The starting design was a nanobody set against a toxin from Enterobacterales, or possibly one domain of that protein. All structures and outcomes here were computed rather than measured, with each effect resting on a prediction of the interface.

Target sequence: MYKLSGKAVEDFRGIYDYTLGKFGEEQADRYTDSLGIFLDTLSQMPEIGQDYDAIPEVKKIAFRFHTVYYVIRVDDILIARILHQLMEPRRHW

Starting nanobody: QVQLQESGGGLVQPGGSLRLSCAASGTFSSRYWNGWYRQAPGKERELVASIRSKNRAIYAESVEGRFTISRDNVKNTLYLQMNSLKPEDTAMYYCRDFKSKSWGQGTQVTVSS

The predicted pose of the binder on its target:
Amino acid sequence: MYKLSGKAVEDFRGIYDYTLGKFGEEQADRYTDSLGIFLDTLSQMPEIGQDYDAIPEVKKIAFRFHTVYYVIRVDDILIARILHQLMEPRRHW
Amino acid sequence: QVQLQESGGGLVQPGGSLRLSCAASGTFSSRYWNGWYRQAPGKERELVASIRSKNRAIYAESVEGRFTISRDNVKNTLYLQMNSLKPEDTAMYYCRDFKSKSWGQGTQVTVSS
């Protein structure tokens, strides 16, 4: 099971808006539906991500054109951010 | 240009419920998200719930399982059902239409004993 931070909710919605504007509704639905499935899958095997050296306890993993930043918790994972791969991660989340 | 007006805020005890409404002057687009933001004093405005369709809604962890977003396209109204309210839910709540990028004026929710 995964949970979204408030910033990750905004990130997810922004990915939809960007994809809608560039590639249309069908592609926006497909990309964000696939992202949701990926986050569910990640929650089942959260150790597959790489350590994010800049912030202890944070893991990162790529999904197509985005990097998912998350924290493993006792009963779930918390998605901290979902940023485009060409963006620098914010150091102060 | 779409105009938005929130209502349903108020003072409520912890554990209580409120239902926020956002009436739109025009039709909500099925192609775009709509959302509820909140802003507590001294904090940044945050998106807590957003909906694209009845099967595509997302929630911040802080409200998941307690809040439910819905949209009535006949009444052109966005709703936020808020259950099990906590003092940390105290904030001004704003709805937003992401197609027009419009904001409402906000409705105050205060959770206090």

Residues are numbered sequentially along each chain, not by an antibody scheme. The nanobody lay across a largely helical surface. Its Arg31 (CDR1), Arg52 and Arg56 (CDR2) formed salt bridges with an acidic patch made of the target's Glu25, Asp29 and Asp33. Nearby, its Tyr32 and Trp33 (CDR1), Ile58 (CDR2) and Phe98 (CDR3) covered the target's Val9, Phe12, Arg13, Tyr16 and Leu20. The framework contributed too: Tyr37 and Leu47 met the target's Glu10, while Glu61 and Glu64 reached the strand carrying its Lys3.

## Variant 1: Y32F, R52H

With Y32F and R52H, computed binding went down sharply from the starting design, and no reliable pose emerged. The binder's Tyr32 had rested on the target's Leu20, while Arg52 had hydrogen-bonded to Tyr16 and paired with Glu25 and Asp29. Histidine is shorter and mostly neutral, so it probably could not keep those salt bridges.

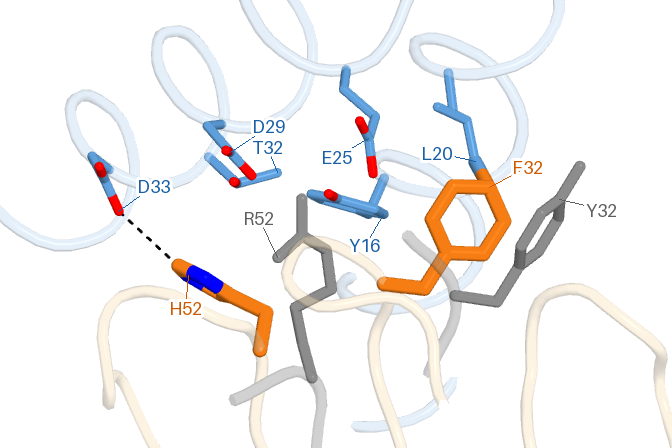
R52H and Y32F near the target's Tyr16, Leu20, Glu25 and Asp29, with old side chains gray, new ones orange and target residues blue. Each close-up shows one of several predicted models, with close polar atoms joined by dashes; the text counts only contacts that most of the models share.

## Variant 2: W33Y, R52I

Combining W33Y with R52I was expected to reduce affinity greatly, and the binder's placement became uncertain. Its Trp33 had lain against the target's Arg13 and Tyr16. Tyrosine kept an aromatic ring there, whereas isoleucine at 52 offered neither charge nor hydrogen bonding, making it the likelier cause.

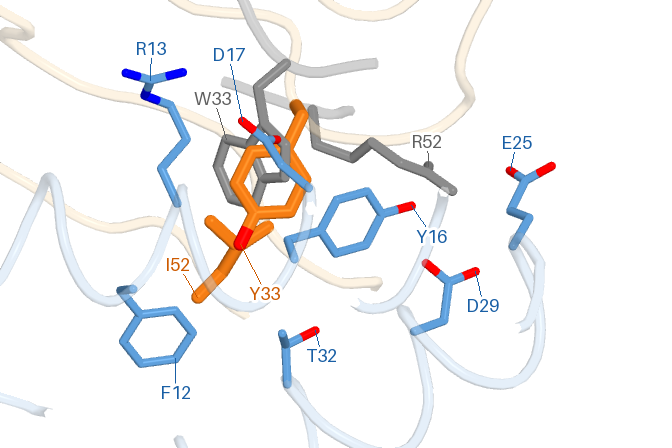
W33Y and R52I beside the target's Arg13, Tyr16, Glu25 and Asp29.

## Variant 3: R31A, R56Y, F98Q

R31A, R56Y and F98Q together sent computed binding far down, leaving no trustworthy pose. They removed the charges that had paired with the target's Glu25, Asp29 and Asp33, along with the ring against its Arg13. Any of these losses could have mattered.

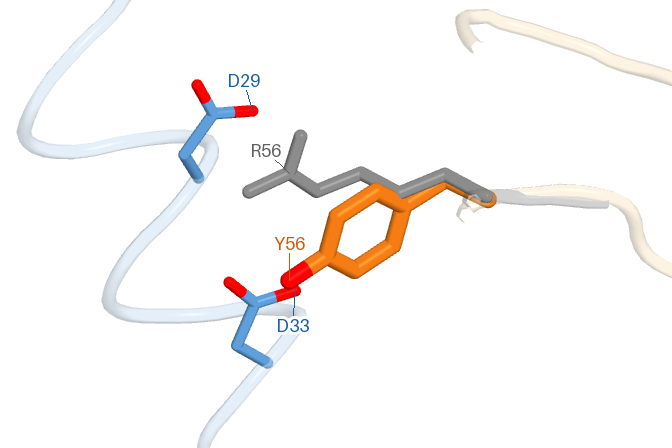
R56Y near the target's Asp29 and Asp33, with the variant laid onto the earlier pose.

## Variant 4: R31F, R52F

For R31F with R52F, a large drop in affinity was predicted. The complex could not be modelled with confidence. Both arginines had paired with the target's Glu25, and Arg52 with Asp29 too, so two nonpolar rings presumably left those carboxylates short of partners.

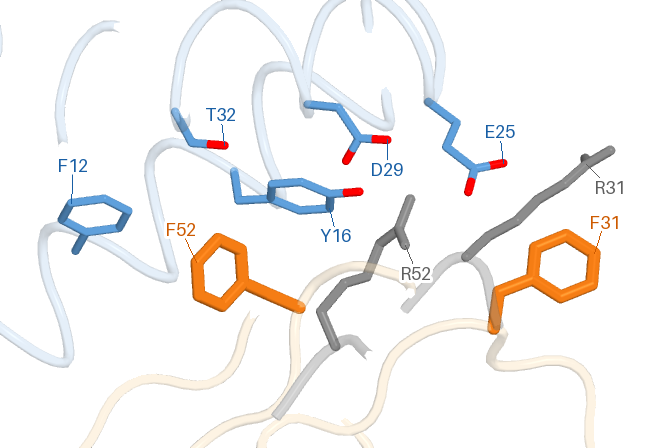
R52F and R31F near the target's Tyr16, Glu25 and Asp29.

## Variant 5: W33Y, I58V

W33Y and I58V raised computed binding greatly, and both were carried forward. In CDR1, Tyr33 still lay against the target's Arg13 and Tyr16, and in CDR2, Val58 still touched Val9 and Phe12. Smaller side chains may have let the binder seat more comfortably, but the unchanged partners did not explain the gain or show which mutation supplied it.

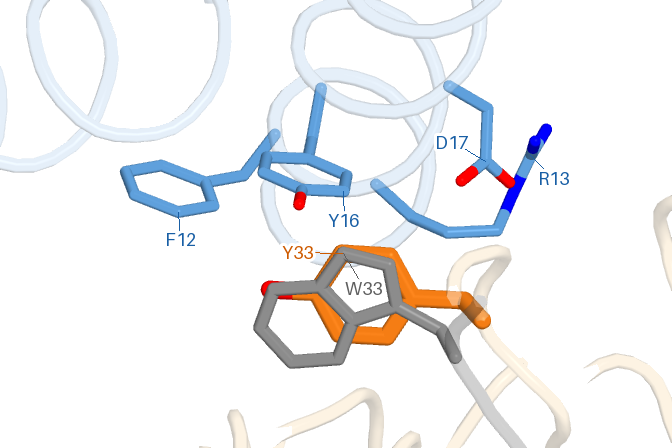
W33Y among the target's Phe12, Arg13, Tyr16 and Asp17.

## Variant 6: R52Y, R56K

Against the new best design so far, R52Y with R56K was expected to reduce affinity substantially. Lys56 kept the salt bridge to the target's Asp33. Tyr52 settled against Phe12 and Tyr16 but gave up arginine's hydrogen bond to Tyr16 and salt bridge to Asp29. The binder's Ser53 also gained contact with Tyr16, and its Tyr32 left Leu20. Aromatic packing seemingly could not make up for leaving Asp29 unpaired.

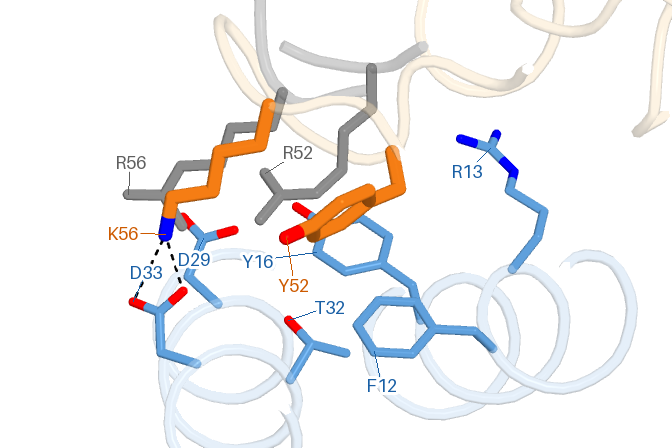
R52Y and R56K near the target's Phe12, Tyr16, Asp29 and Asp33.

## Variant 7: R52I, F98H

Computed binding fell steeply with R52I and F98H, and no dependable pose was found. Isoleucine again removed the polar links to the target's Tyr16 and Asp29. Histidine put a smaller, more polar ring where the binder's Phe98 had met the target's Arg13, possibly adding to the loss.

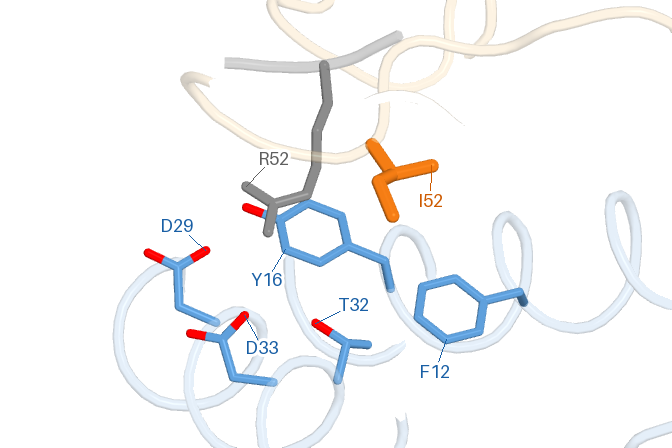
R52I near the target's Phe12, Tyr16 and Asp29, with the variant overlaid on the earlier pose.

## Variant 8: R31D, Y32N, F98W

The combination of R31D, Y32N and F98W was predicted to reduce affinity markedly, with the pose left unresolved. In the best design so far, Arg31 touched the target's Leu20 and Glu25, so aspartate may have been repelled by the glutamate. Asparagine removed a ring from Leu20, and tryptophan added bulk where phenylalanine had met Arg13.

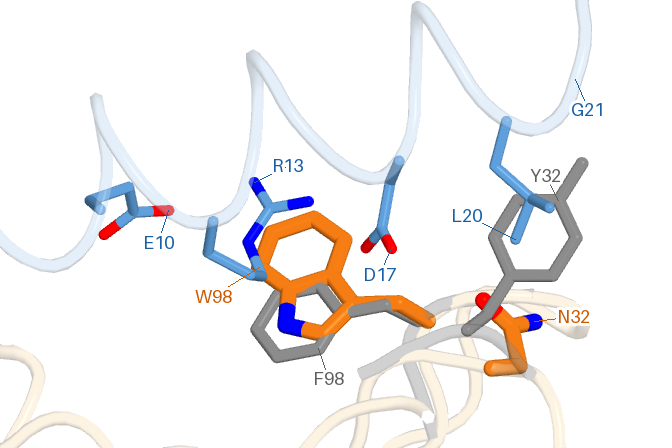
F98W and Y32N near the target's Arg13 and Leu20, with the variant placed on the earlier pose.

## Variant 9: Y33I, R56L

Y33I and R56L brought computed binding far down, and the binder had no clear placement. Isoleucine lacked the flat ring that had lain against the target's Arg13 and Tyr16, and leucine could not form a salt bridge with Asp33. Hydrophobic bulk alone appeared insufficient at one or both sites.

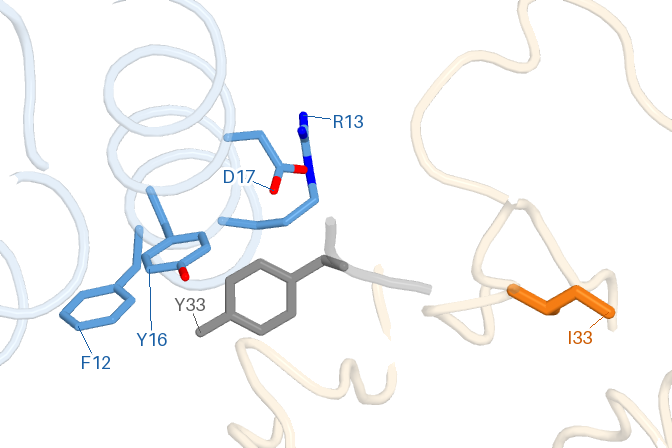
Y33I near the target's Arg13 and Tyr16, with the variant laid onto the earlier pose.

## Variant 10: Y32R, R56K

With Y32R and R56K, computed binding went down. Lys56 stayed paired with the target's Asp33, but Arg32 made no lasting contact where tyrosine had touched Leu20. The binder's Arg52 traded its bonds to Tyr16 and Asp29 for Thr32 and Asp33 and picked up Phe12, while its Glu61 slipped off Leu78. Leaving Asp29 without a partner was one plausible cost.

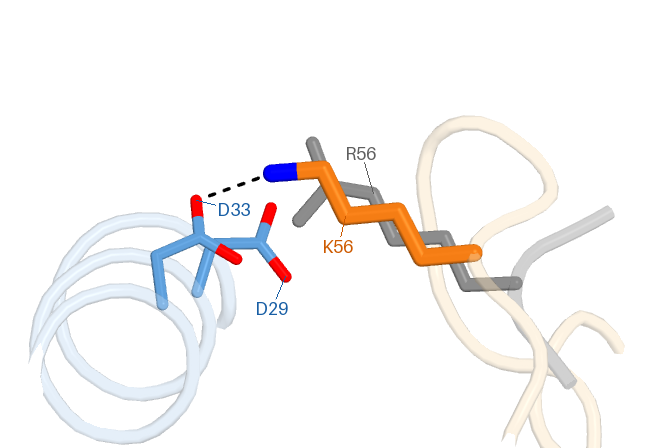
R56K beside the target's Asp29 and Asp33.

## Variant 11: Y32N, R56H, F98Y

Together, Y32N, R56H and F98Y were expected to reduce affinity severely, and gave no credible pose. Histidine probably could not sustain the salt bridge to the target's Asp33. The ring against Leu20 was also gone, and the one facing Arg13 had gained a hydroxyl, so the cause could not be isolated.

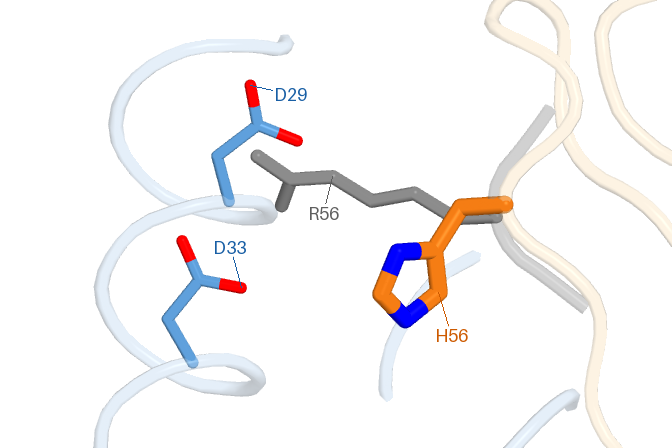
R56H near the target's Asp29 and Asp33, with the variant overlaid on the earlier pose.

## Variant 12: Y32L, S53R

Y32L with S53R was expected to enhance affinity, and both were kept. Leu32 lost tyrosine's contact with the target's Leu20. In CDR2, however, Arg53 formed salt bridges with Glu25 and Asp29, where serine had made no stable contact. The binder's Arg52 shifted toward Phe12, Thr32 and Asp33 as in variant 10, but this time Asp29 had a new partner. Fuller coverage of the acidic patch was the likely benefit.

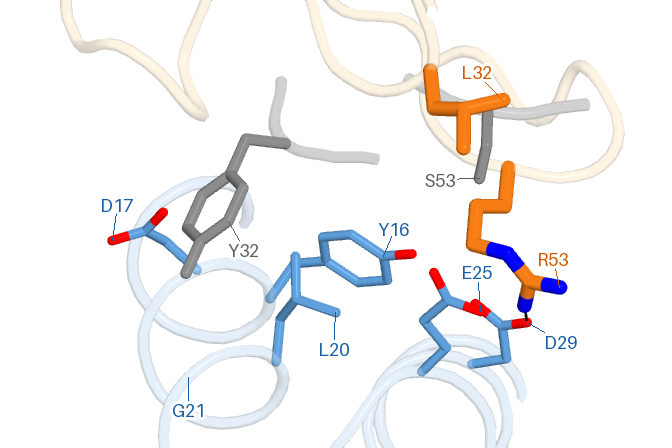
S53R and Y32L near the target's Leu20, Glu25 and Asp29.

## Variant 13: R53G, A57T

Relative to this improved design, R53G and A57T drove computed binding far down, and the pose became unreliable. The binder's Ala57 had made no persistent contact, whereas glycine at 53 erased the salt bridges to the target's Glu25 and Asp29. That pointed to R53G, though threonine could also have disturbed the loop.

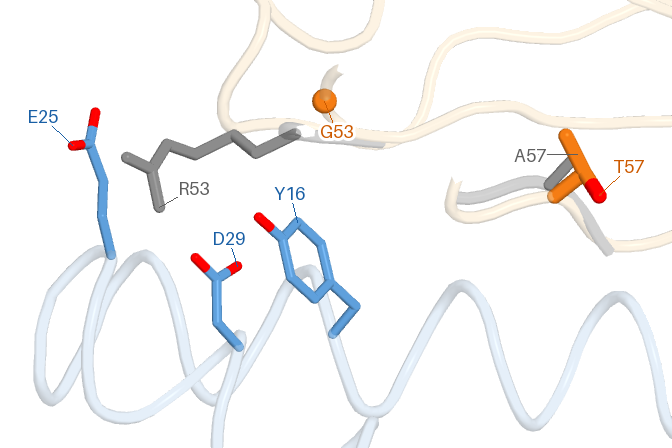
R53G and A57T near the target's Tyr16, Glu25 and Asp29, with the variant placed on the earlier pose.

## Variant 14: L32Y, R56K

Computed binding went down with L32Y and R56K. The restored Tyr32 reached the target's Asp17 and Leu20, the binder's Arg31 gained Leu20 and a salt bridge to Glu25, and its Arg96 moved away from the like-charged Arg13. Yet Lys56 only grazed Asp33, losing that salt bridge, and the binder's Arg52 left Phe12. The losses in CDR2 apparently outweighed the gains in CDR1.

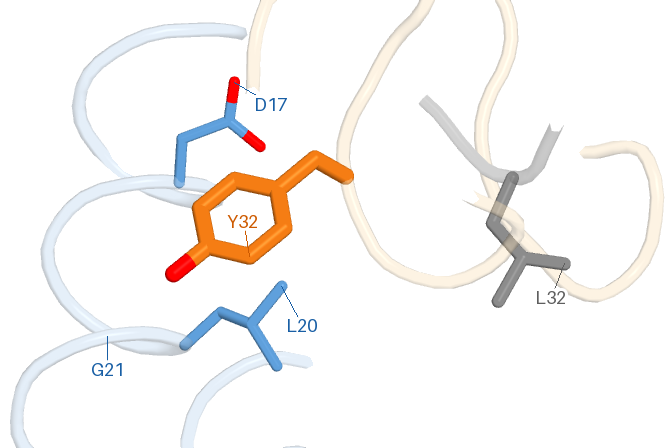
L32Y near the target's Asp17, Leu20 and Gly21, with the old binder laid onto the new pose.

## Variant 15: R52K, R56G

R52K and R56G were predicted to reduce affinity greatly, with no well-defined complex. Both arginines had paired with the target's Asp33, and Arg52 had also touched Phe12 and Tyr16 and hydrogen-bonded to Thr32. Lysine kept the charge but not the flat guanidinium group, while glycine removed a side chain and may have loosened CDR2.

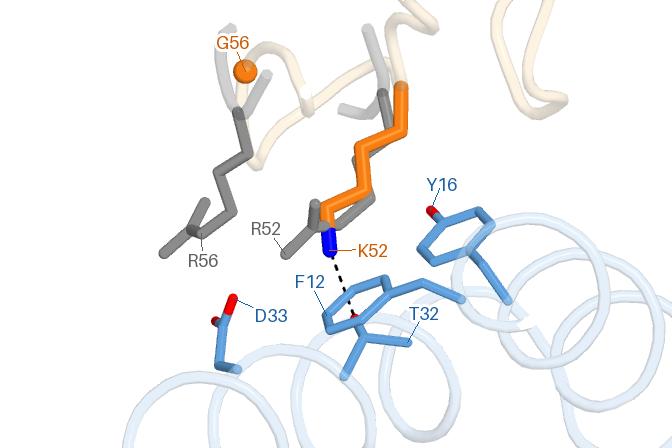
R52K and R56G near the target's Phe12, Tyr16, Thr32 and Asp33.

## Variant 16: R56K, K99N

Pairing R56K with K99N lowered computed binding drastically and left the placement in doubt. The contacts offered little explanation: lysine at 56 had paired with the target's Asp33 in some earlier variants, and the binder's Lys99, in CDR3, had no regular partner. An indirect effect on loop shape or overall charge was possible.

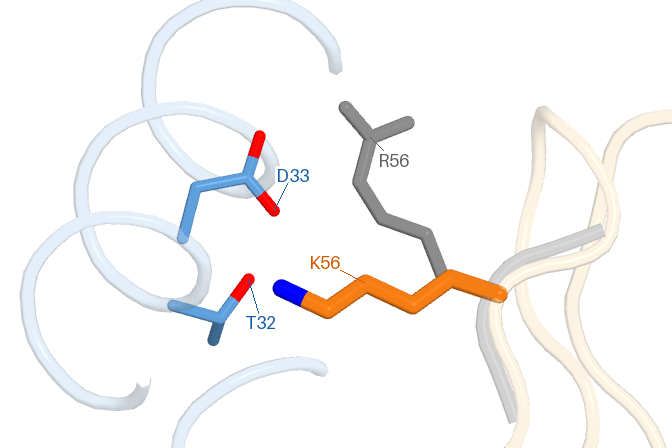
R56K near the target's Thr32 and Asp33, with the variant laid onto the earlier pose.

## Variant 17: S29A, R52Y, R56K

With S29A, R52Y and R56K, computed binding went up, and all three were carried forward. Position 29 in CDR1 had no stable target contact before or after. Tyr52 lay against the target's Phe12 and Tyr16, giving up arginine's bonds to Thr32 and Asp33, while Lys56 held the Asp33 salt bridge.

The same two CDR2 mutations had fared badly in variant 6. Now the binder's Arg53 covered Glu25 and Asp29, which plausibly freed position 52 for aromatic packing, although Ala29 and Leu32 also distinguished the two variants.

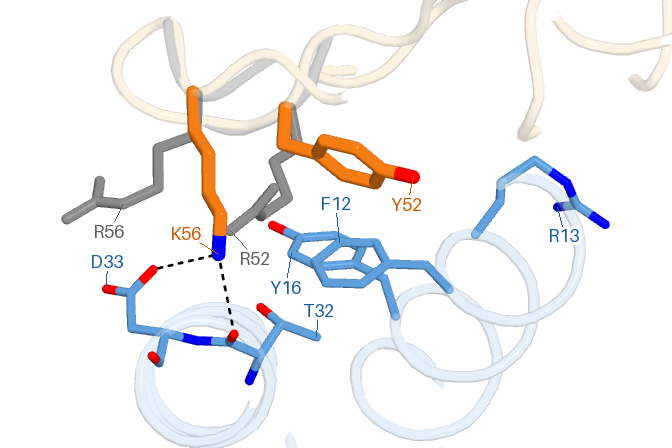
R52Y and R56K among the target's Phe12, Tyr16, Thr32 and Asp33.

## Variant 18: V58I, Y59K, F98W

V58I, Y59K and F98W were expected to reduce affinity sharply from the best design so far, and yielded no convincing pose. The binder's Val58 had touched the target's Phe12, Tyr59 had brushed Leu4 and Val9, and Phe98 had rested on Arg13. Extra bulk at 58 or 98, or a charge beside nonpolar residues at 59, could each have spoiled the fit.

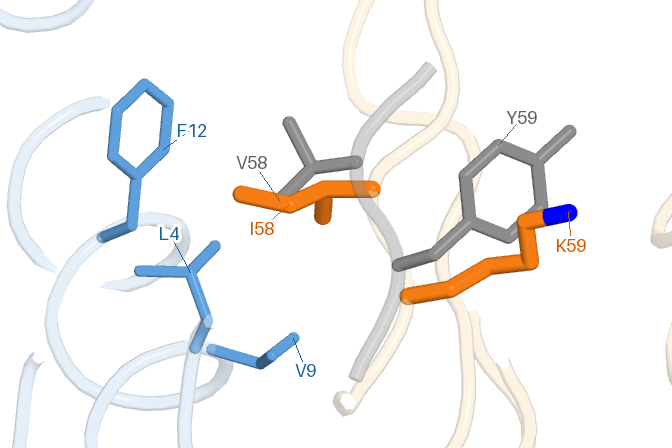
V58I and Y59K near the target's Leu4, Val9 and Phe12.

## The final design and what the target wants

Variant 17 was the best overall, carrying S29A, Y32L, W33Y, R52Y, S53R, R56K and I58V. Its computed binding was far above that of the starting design, and its interface was predicted with confidence.

Final nanobody: QVQLQESGGGLVQPGGSLRLSCAASGTFASRLYNGWYRQAPGKERELVASIYRKNKAVYAESVEGRFTISRDNVKNTLYLQMNSLKPEDTAMYYCRDFKSKSWGQGTQVTVSS

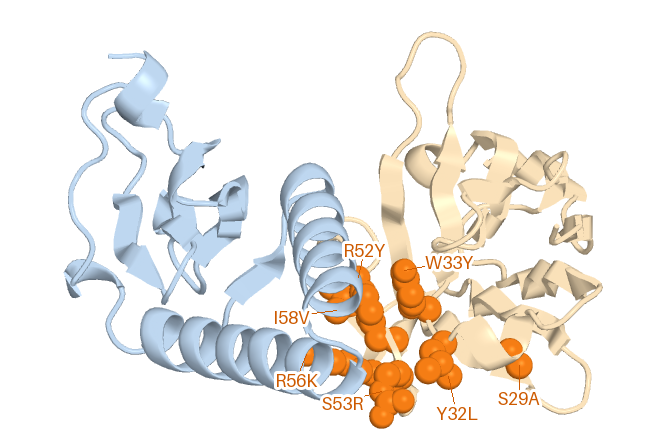
The final complex, with the target pale blue, the binder pale orange and side chains that differ from the start as orange spheres.

The predictions favored long, positive side chains across the target's acidic patch: arginine at binder position 53 for Glu25 and Asp29, and lysine or arginine at 56 for Asp33. Next to these they favored aromatic rings. The binder's Tyr33 lay against Tyr16, Asp17 and Leu20 and hydrogen-bonded to Asp17, while its Phe98 covered Arg13. Tyrosine at 52 suited Phe12 and Tyr16, but was favored only in a design where Arg53 paired with Asp29. A compact valine at 58 completed the packing against Phe12.

The framework contacts were never varied, so their value was untested. The binder's Tyr37 hydrogen-bonded to the target's Glu10, Leu47 touched Val9, Glu10 and Arg13, and Glu64 paired with Lys3. Its Glu61 formed a backbone hydrogen bond with Leu4 and a salt bridge with Arg73. The binder's Arg96 remained near the target's Arg13, a possible source of repulsion.

The predictions disfavored leaving Asp29 unpaired, removing the charge at 53 or 56, and replacing Phe98 or the ring at 33 with the alternatives tried. Because mutations always came in groups, these were patterns rather than isolated effects. Extra CDR1 contacts did not by themselves secure better computed binding, which tended to be strongest when the acidic patch and the neighboring aromatic surface were covered together.